# Fitting a helical minibinder to a DUF6795 domain

The site on this DUF6795 domain-containing protein from Gammaproteobacteria mixes charged side chains, nonpolar surfaces and exposed backbone across its strands and loops. Covering a polar group costs it some of its water, so a binder faces the problem of matching both the shape and the chemistry of an uneven surface.

Target sequence: MGKMCLFSAVRGVVLDHGQPIKGATIERSYKWMWNDQTGNDEATTDALGVFSLPAIWGHSLFGSLMPHEPNVRQTILIKYAGKSYEAWLFNKGEYAENGELKGRPIFLTCRLEAEPGRHGEVYGICEPQ

Starting binder, 63 residues: DDLARARAELSKQLAELKAKGAPSSTIFEHENLIKRFDKTKDPARAMELFRAASSLYNSFMFA

Backbone model:
Amino acid sequence: MGKMCLFSAVRGVVLDHGQPIKGATIERSYKWMWNDQTGNDEATTDALGVFSLPAIWGHSLFGSLMPHEPNVRQTILIKYAGKSYEAWLFNKGEYAENGELKGRPIFLTCRLEAEPGRHGEVYGICEPQ
Amino acid sequence: DDLARARAELSKQLAELKAKGAPSSTIFEHENLIKRFDKTKDPARAMELFRAASSLYNSFMFA
Repeated sequence: MGKMCLFSAVRGVVLDHGQPIKGATIERSYKWMWNDQTGNDEATTDALGVFSLPAIWGHSLFGSLMPHEPNVRQTILIKYAGKSYEAWLFNKGEYAENGELKGRPIFLTCRLEAEPGRHGEVYGICEPQ
Repeated sequence: DDLARARAELSKQLAELKAKGAPSSTIFEHENLIKRFDKTKDPARAMELFRAASSLYNSFMFA
């Protein structure tokens, strides 16, 4: 009932000039702006360059939250070979699962050779599919 | 008129971020918070977005 999606599940692939990257670390973090709560998790890419991260859920401390503007700052970094790549920066303005991409599950194609840029309201090197 | 003053301040913040060479990611995030501010009808919700954008600005300017 008081369950809010702070960061939807993420799947994706990491490539460098088309080659899958095994062993890249996918570092995810969030800040729940209403109460300043933070959290983080990580995954590692497999031999096909694939990674996955589960949905992160928030809960009210004593039931329903007071009315507020939903705002969760979401960040994903890819770490590989001593370098850090901006994969995802987004401010989630609602608590629905998969609301970041307006109902589409998050599947990312991340090319390490790419320049970070704008993909709709998301910033980074990854293209949402 | 409080919203008008806040909106003018947001425009000033964005201009200063650009003038000071803030990272593209910071400018993008600030711009999106302004867009949400502009779409928000409820003054209380809009002021929450103003504070979020201002917090981002302050963390860059006074880090």

All structures and binding effects described here are computed, not measured. The binder meets the target with its second and third helices. Each trial makes one replacement in the template, meaning the best design so far.

## Trial 1: Phe28Gln

Phe28Gln sends predicted binding sharply downward. In the template, Phe28 on helix 2 rests against the target's Arg118, Glu121, Val122 and Tyr123. The variant cannot be placed reliably on the target, which suggests that a flexible polar amide is a poor substitute for the broad ring.

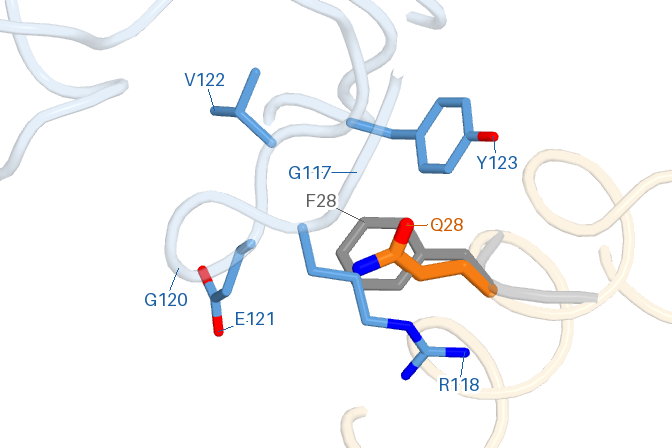
Phe28Gln overlaid on the template's pose, with the old side chain gray, the new one orange and target residues, including Arg118 and Tyr123, blue. Here and below, any dashes link polar atoms that lie close in one sampled model; the text goes by what most predictions agree on, which may be fewer bonds.

## Trial 2: Arg36Thr

According to the prediction, the Arg36Thr variant binds far worse than the template. Arg36, on helix 2, forms a salt bridge with target Glu69 and hydrogen bonds to Asn71 and the Pro70 backbone in the same loop. Threonine is probably too short to reach these partners, and the variant has no dependable binding geometry.

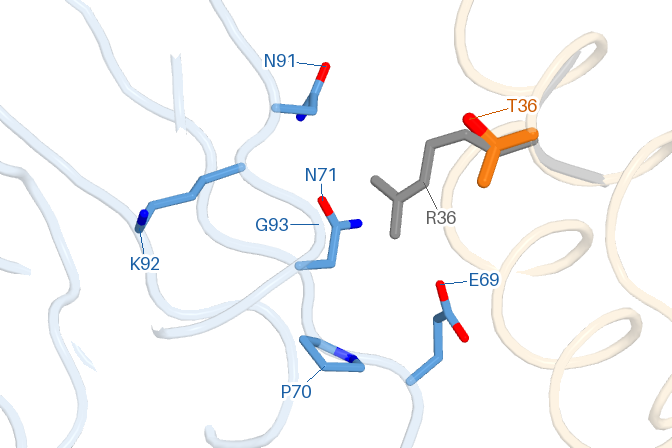
Arg36Thr overlaid on the template's pose, near target Glu69, Pro70 and Asn71.

## Trial 3: Glu48Asp

Built into the template, Glu48Asp tightens modelled binding. Glu48, on helix 3, lies against target His68 and Glu69 and hydrogen bonds to the Glu69 backbone. Aspartate keeps the Glu69 contacts but leaves His68, whose backbone gains a hydrogen bond from binder Arg45. The shorter acid may let its neighbour settle against the loop. Asp48 is carried forward.

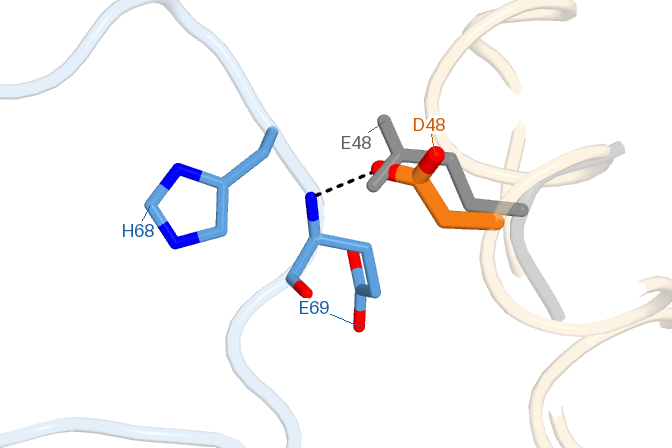
Glu48Asp beside target His68 and Glu69.

## Trial 4: Ser24Glu

Ser24Glu is predicted to strengthen binding. Ser24, on helix 2, touches target Tyr123. Glutamate keeps that contact and adds a salt bridge to target Arg118, so its reach and negative charge plausibly explain the gain. Glu24 joins the template.

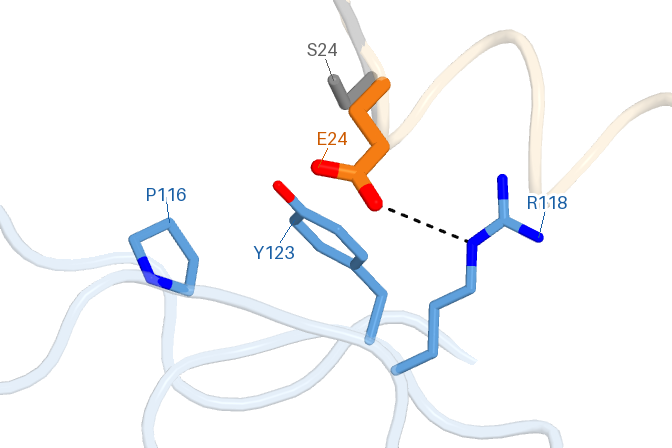
Ser24Glu with target Pro116, Arg118 and Tyr123.

## Trial 5: Ser25Arg

The call for Ser25Arg is that predicted binding stays about flat. Ser25, on helix 2, contacts target Tyr123, and arginine adds packing against Leu89 and a salt bridge to Glu86. The cost of dehydrating and ordering a long charged side chain may cancel these additions. The template keeps serine.

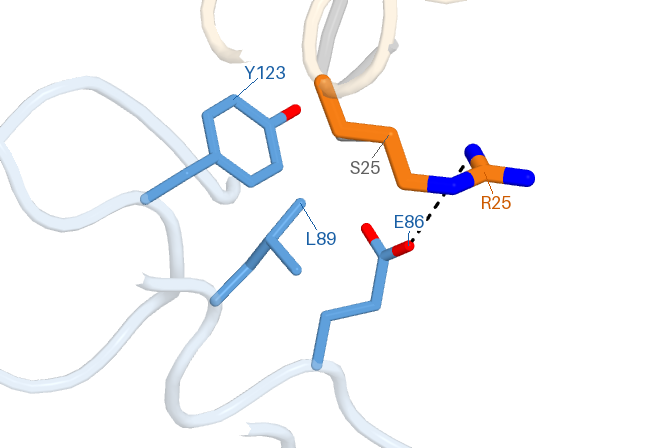
Ser25Arg with target Glu86, Leu89 and Tyr123.

## Trial 6: Arg36Thr

With Glu24 and Asp48 in place, Arg36Thr moves computed binding steeply downward. Arginine's links to target Glu69, Pro70 and Asn71 are removed, and again no reliable complex emerges. The gains elsewhere apparently cannot compensate.

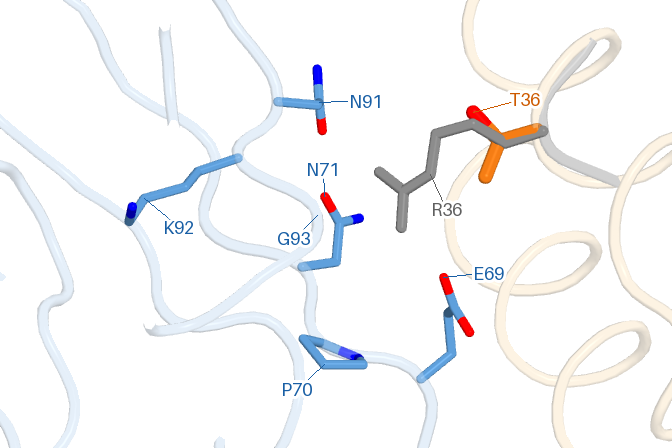
Arg36Thr superimposed on the template's pose, by target Glu69, Pro70 and Asn71.

## Trial 7: Arg36Asn

The Arg36Asn variant is expected to bind far worse than the template. Its placement is too uncertain for new contacts to be read. Asparagine can donate hydrogen bonds, but like threonine it lacks arginine's length and charge, so polarity alone seems insufficient for the loop around target Glu69.

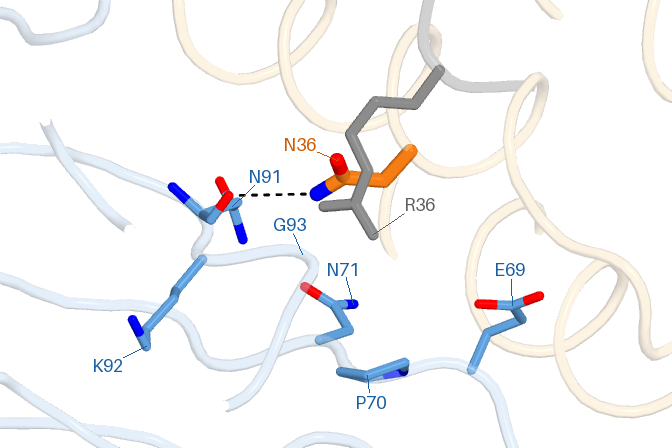
Arg36Asn near target Glu69, Pro70 and Asn71.

## Trial 8: Arg45His

Introduced into the template, Arg45His greatly loosens modelled binding. Arg45, on helix 3, lies along target His68 and Glu69. Histidine keeps this packing and trades the hydrogen bond to the His68 backbone for one to Glu69. Elsewhere, binder Arg36 loses its bond to target Asn71, and binder Leu33 loses contact with target Asn91. A short, mostly neutral ring may suit this loop less well than a long cation, with effects that spread to helix 2.

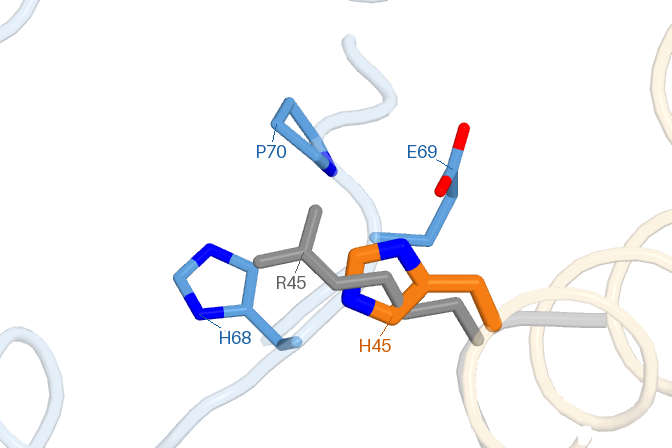
Arg45His beside target His68, Glu69 and Pro70.

## Trial 9: Glu29Tyr

Glu29Tyr is predicted to weaken binding severely. Glu29, on helix 2, sits against target Arg73, Leu89 and Asn91, with a salt bridge to Arg73 and a hydrogen bond to Asn91. Tyrosine extends the packing to Phe90 but makes neither polar link. Binder Ser25 gains a hydrogen bond to target Glu86, while binder Glu24 loses its bridge to target Arg118. The extra bulk seems a poor exchange for charge pairing.

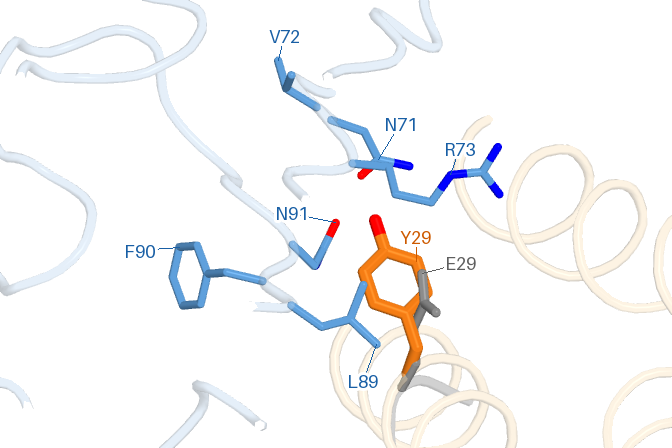
Glu29Tyr among target Arg73, Leu89, Phe90 and Asn91.

## Trial 10: Asp48Glu

For Asp48Glu, computed binding is about level. Glutamate regains contact with target His68 and, like aspartate, touches Glu69 and bonds to its backbone. This reverses trial 3, now with Glu24 present, yet brings no matching loss. The contacts do not explain the difference, so aspartate's advantage is uncertain. Asp48 stays.

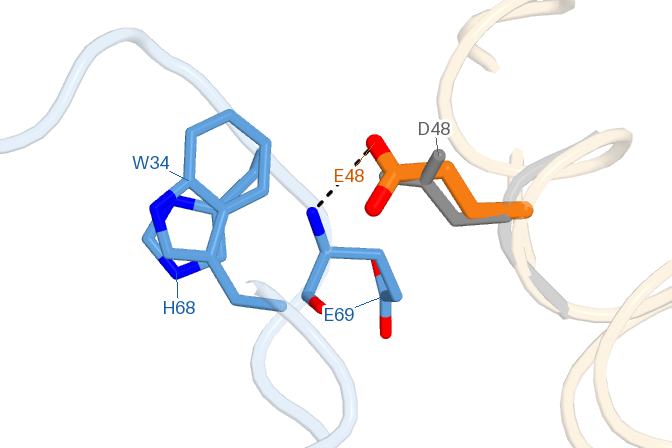
Asp48Glu with target Trp34, His68 and Glu69.

## Trial 11: Glu29Met

With Glu29Met, the predicted direction of binding is downward. Methionine lies against target Leu89, Phe90 and Asn91 and hydrogen bonds to Asn91 through its own backbone, while binder Ser25 again bonds to target Glu86. Contact with target Arg73 disappears. Both replacements at position 29 forfeit that salt bridge, which points to the negative charge as the useful feature.

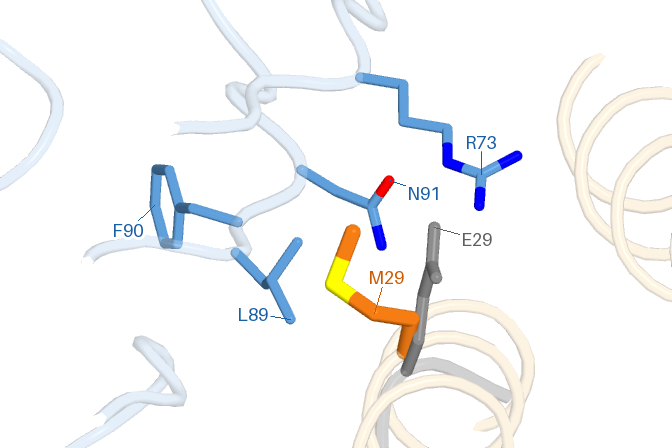
Glu29Met among target Arg73, Leu89, Phe90 and Asn91.

## Trial 12: Phe28Tyr

According to the prediction, the Phe28Tyr variant binds about as well as the template. The ring still meets target Arg118, Glu121 and Tyr123, giving up Val122 and adding a hydrogen bond to the Gly120 backbone. The shared aromatic face seems to matter more than the hydroxyl. Phe28 remains.

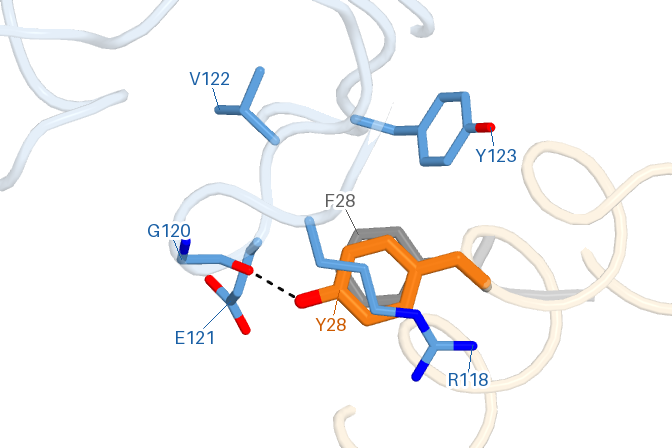
Phe28Tyr with target Arg118, Gly120, Glu121 and Tyr123.

## Trial 13: Asp48Pro

Placed in the template, Asp48Pro loosens predicted binding. Proline still touches target Glu69 but lacks aspartate's hydrogen bond to that residue's backbone, and binder Arg45 no longer rests against target His68 and Glu69. Proline tends to distort helices, so a local change in helix 3 is a plausible cause.

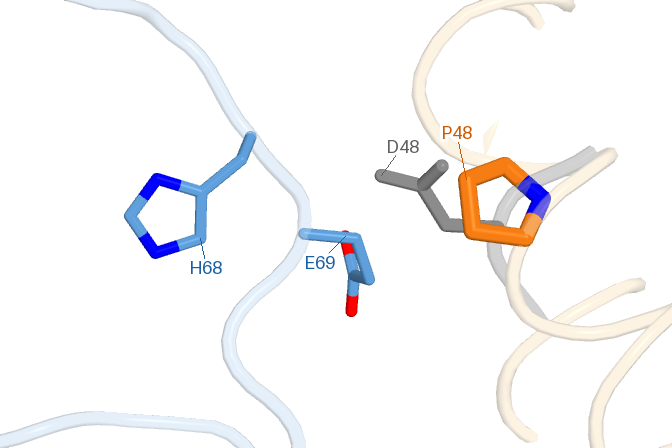
Asp48Pro beside target His68 and Glu69.

## Trial 14: Phe28Ile

Phe28Ile is computed to weaken binding greatly. No trustworthy arrangement on the target is found. Isoleucine is hydrophobic, but its branched shape probably cannot reproduce a flat ring's fit against target Arg118 and Tyr123. Together with glutamine and tyrosine, it suggests that this position needs an aromatic side chain.

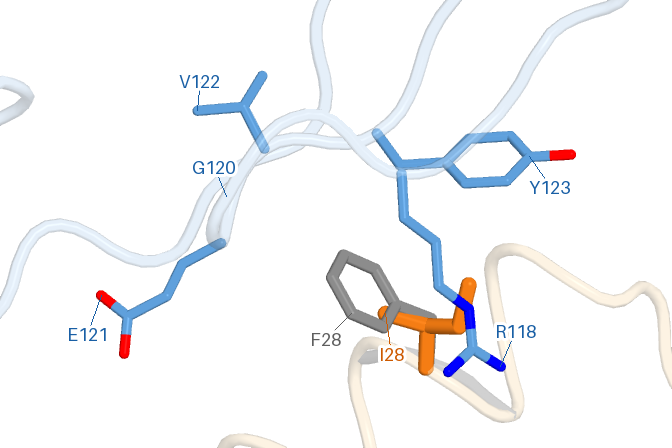
Phe28Ile overlaid on the template's pose, near target Arg118, Val122 and Tyr123.

## Trial 15: Ala52Trp

The call for Ala52Trp is that predicted binding goes up. Ala52, on helix 3, only grazes target Met33 and Asn71, whereas tryptophan presses against both and against Glu69. Filling this space appears to outweigh the loss of binder Leu33's contact with target Asn91 and binder Asp48's hydrogen bond to the Glu69 backbone. Trp52 enters the template.

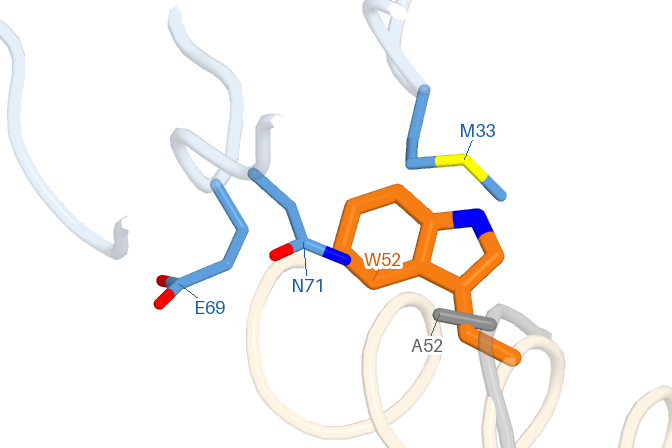
Ala52Trp with target Met33, Glu69 and Asn71.

## Trial 16: Arg45Lys

Arg45Lys shifts predicted binding in no clear direction. Lysine keeps the packing against target His68 and Glu69 without arginine's hydrogen bond to the His68 backbone. That bond therefore looks dispensable, and the contrast with histidine suggests that length and positive charge matter more. Arg45 is retained.

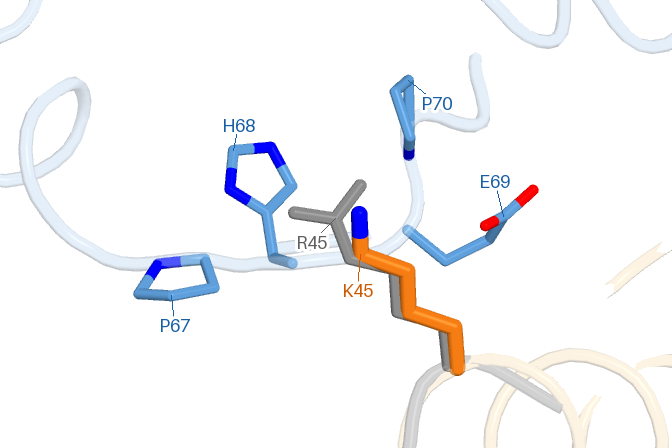
Arg45Lys beside target Pro67, His68, Glu69 and Pro70.

## The resulting design

The best design overall carries Ser24Glu, Glu48Asp and Ala52Trp. It is predicted to bind far better than the start, and its interface is modelled with confidence.

Final sequence: DDLARARAELSKQLAELKAKGAPESTIFEHENLIKRFDKTKDPARAMDLFRWASSLYNSFMFA

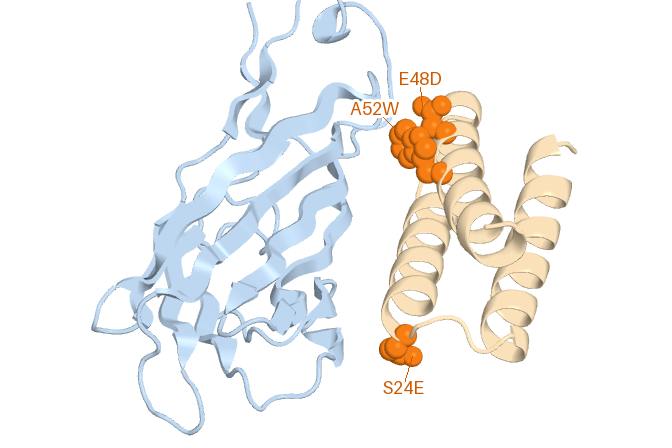
The final complex, with the target pale blue, the binder pale orange and the side chains that differ from the start as orange spheres.

## What this target wants from a binder

On helix 2, the predictions favor an aromatic ring at position 28, either phenylalanine or tyrosine, against the target's Arg118 and Tyr123. They favor arginine at 36 for the loop from Glu69 to Asn71, and glutamates at 24 and 29 to pair with target Arg118 and Arg73, respectively. Position 25 accepts serine or arginine.

On helix 3, they favor a long cation at 45, an acid at 48 with at most an uncertain preference for aspartate, and tryptophan at 52 to reach target Met33, Glu69 and Asn71. Binder Glu31, Asn32 and Leu49 also touch the target, but their importance is untested.

The predictions argue against a nonaromatic residue at 28, a neutral one at 29, a short polar one at 36, histidine at 45 and proline at 48. Added bulk is favored where it fills spare room and leaves the existing charge pairs intact.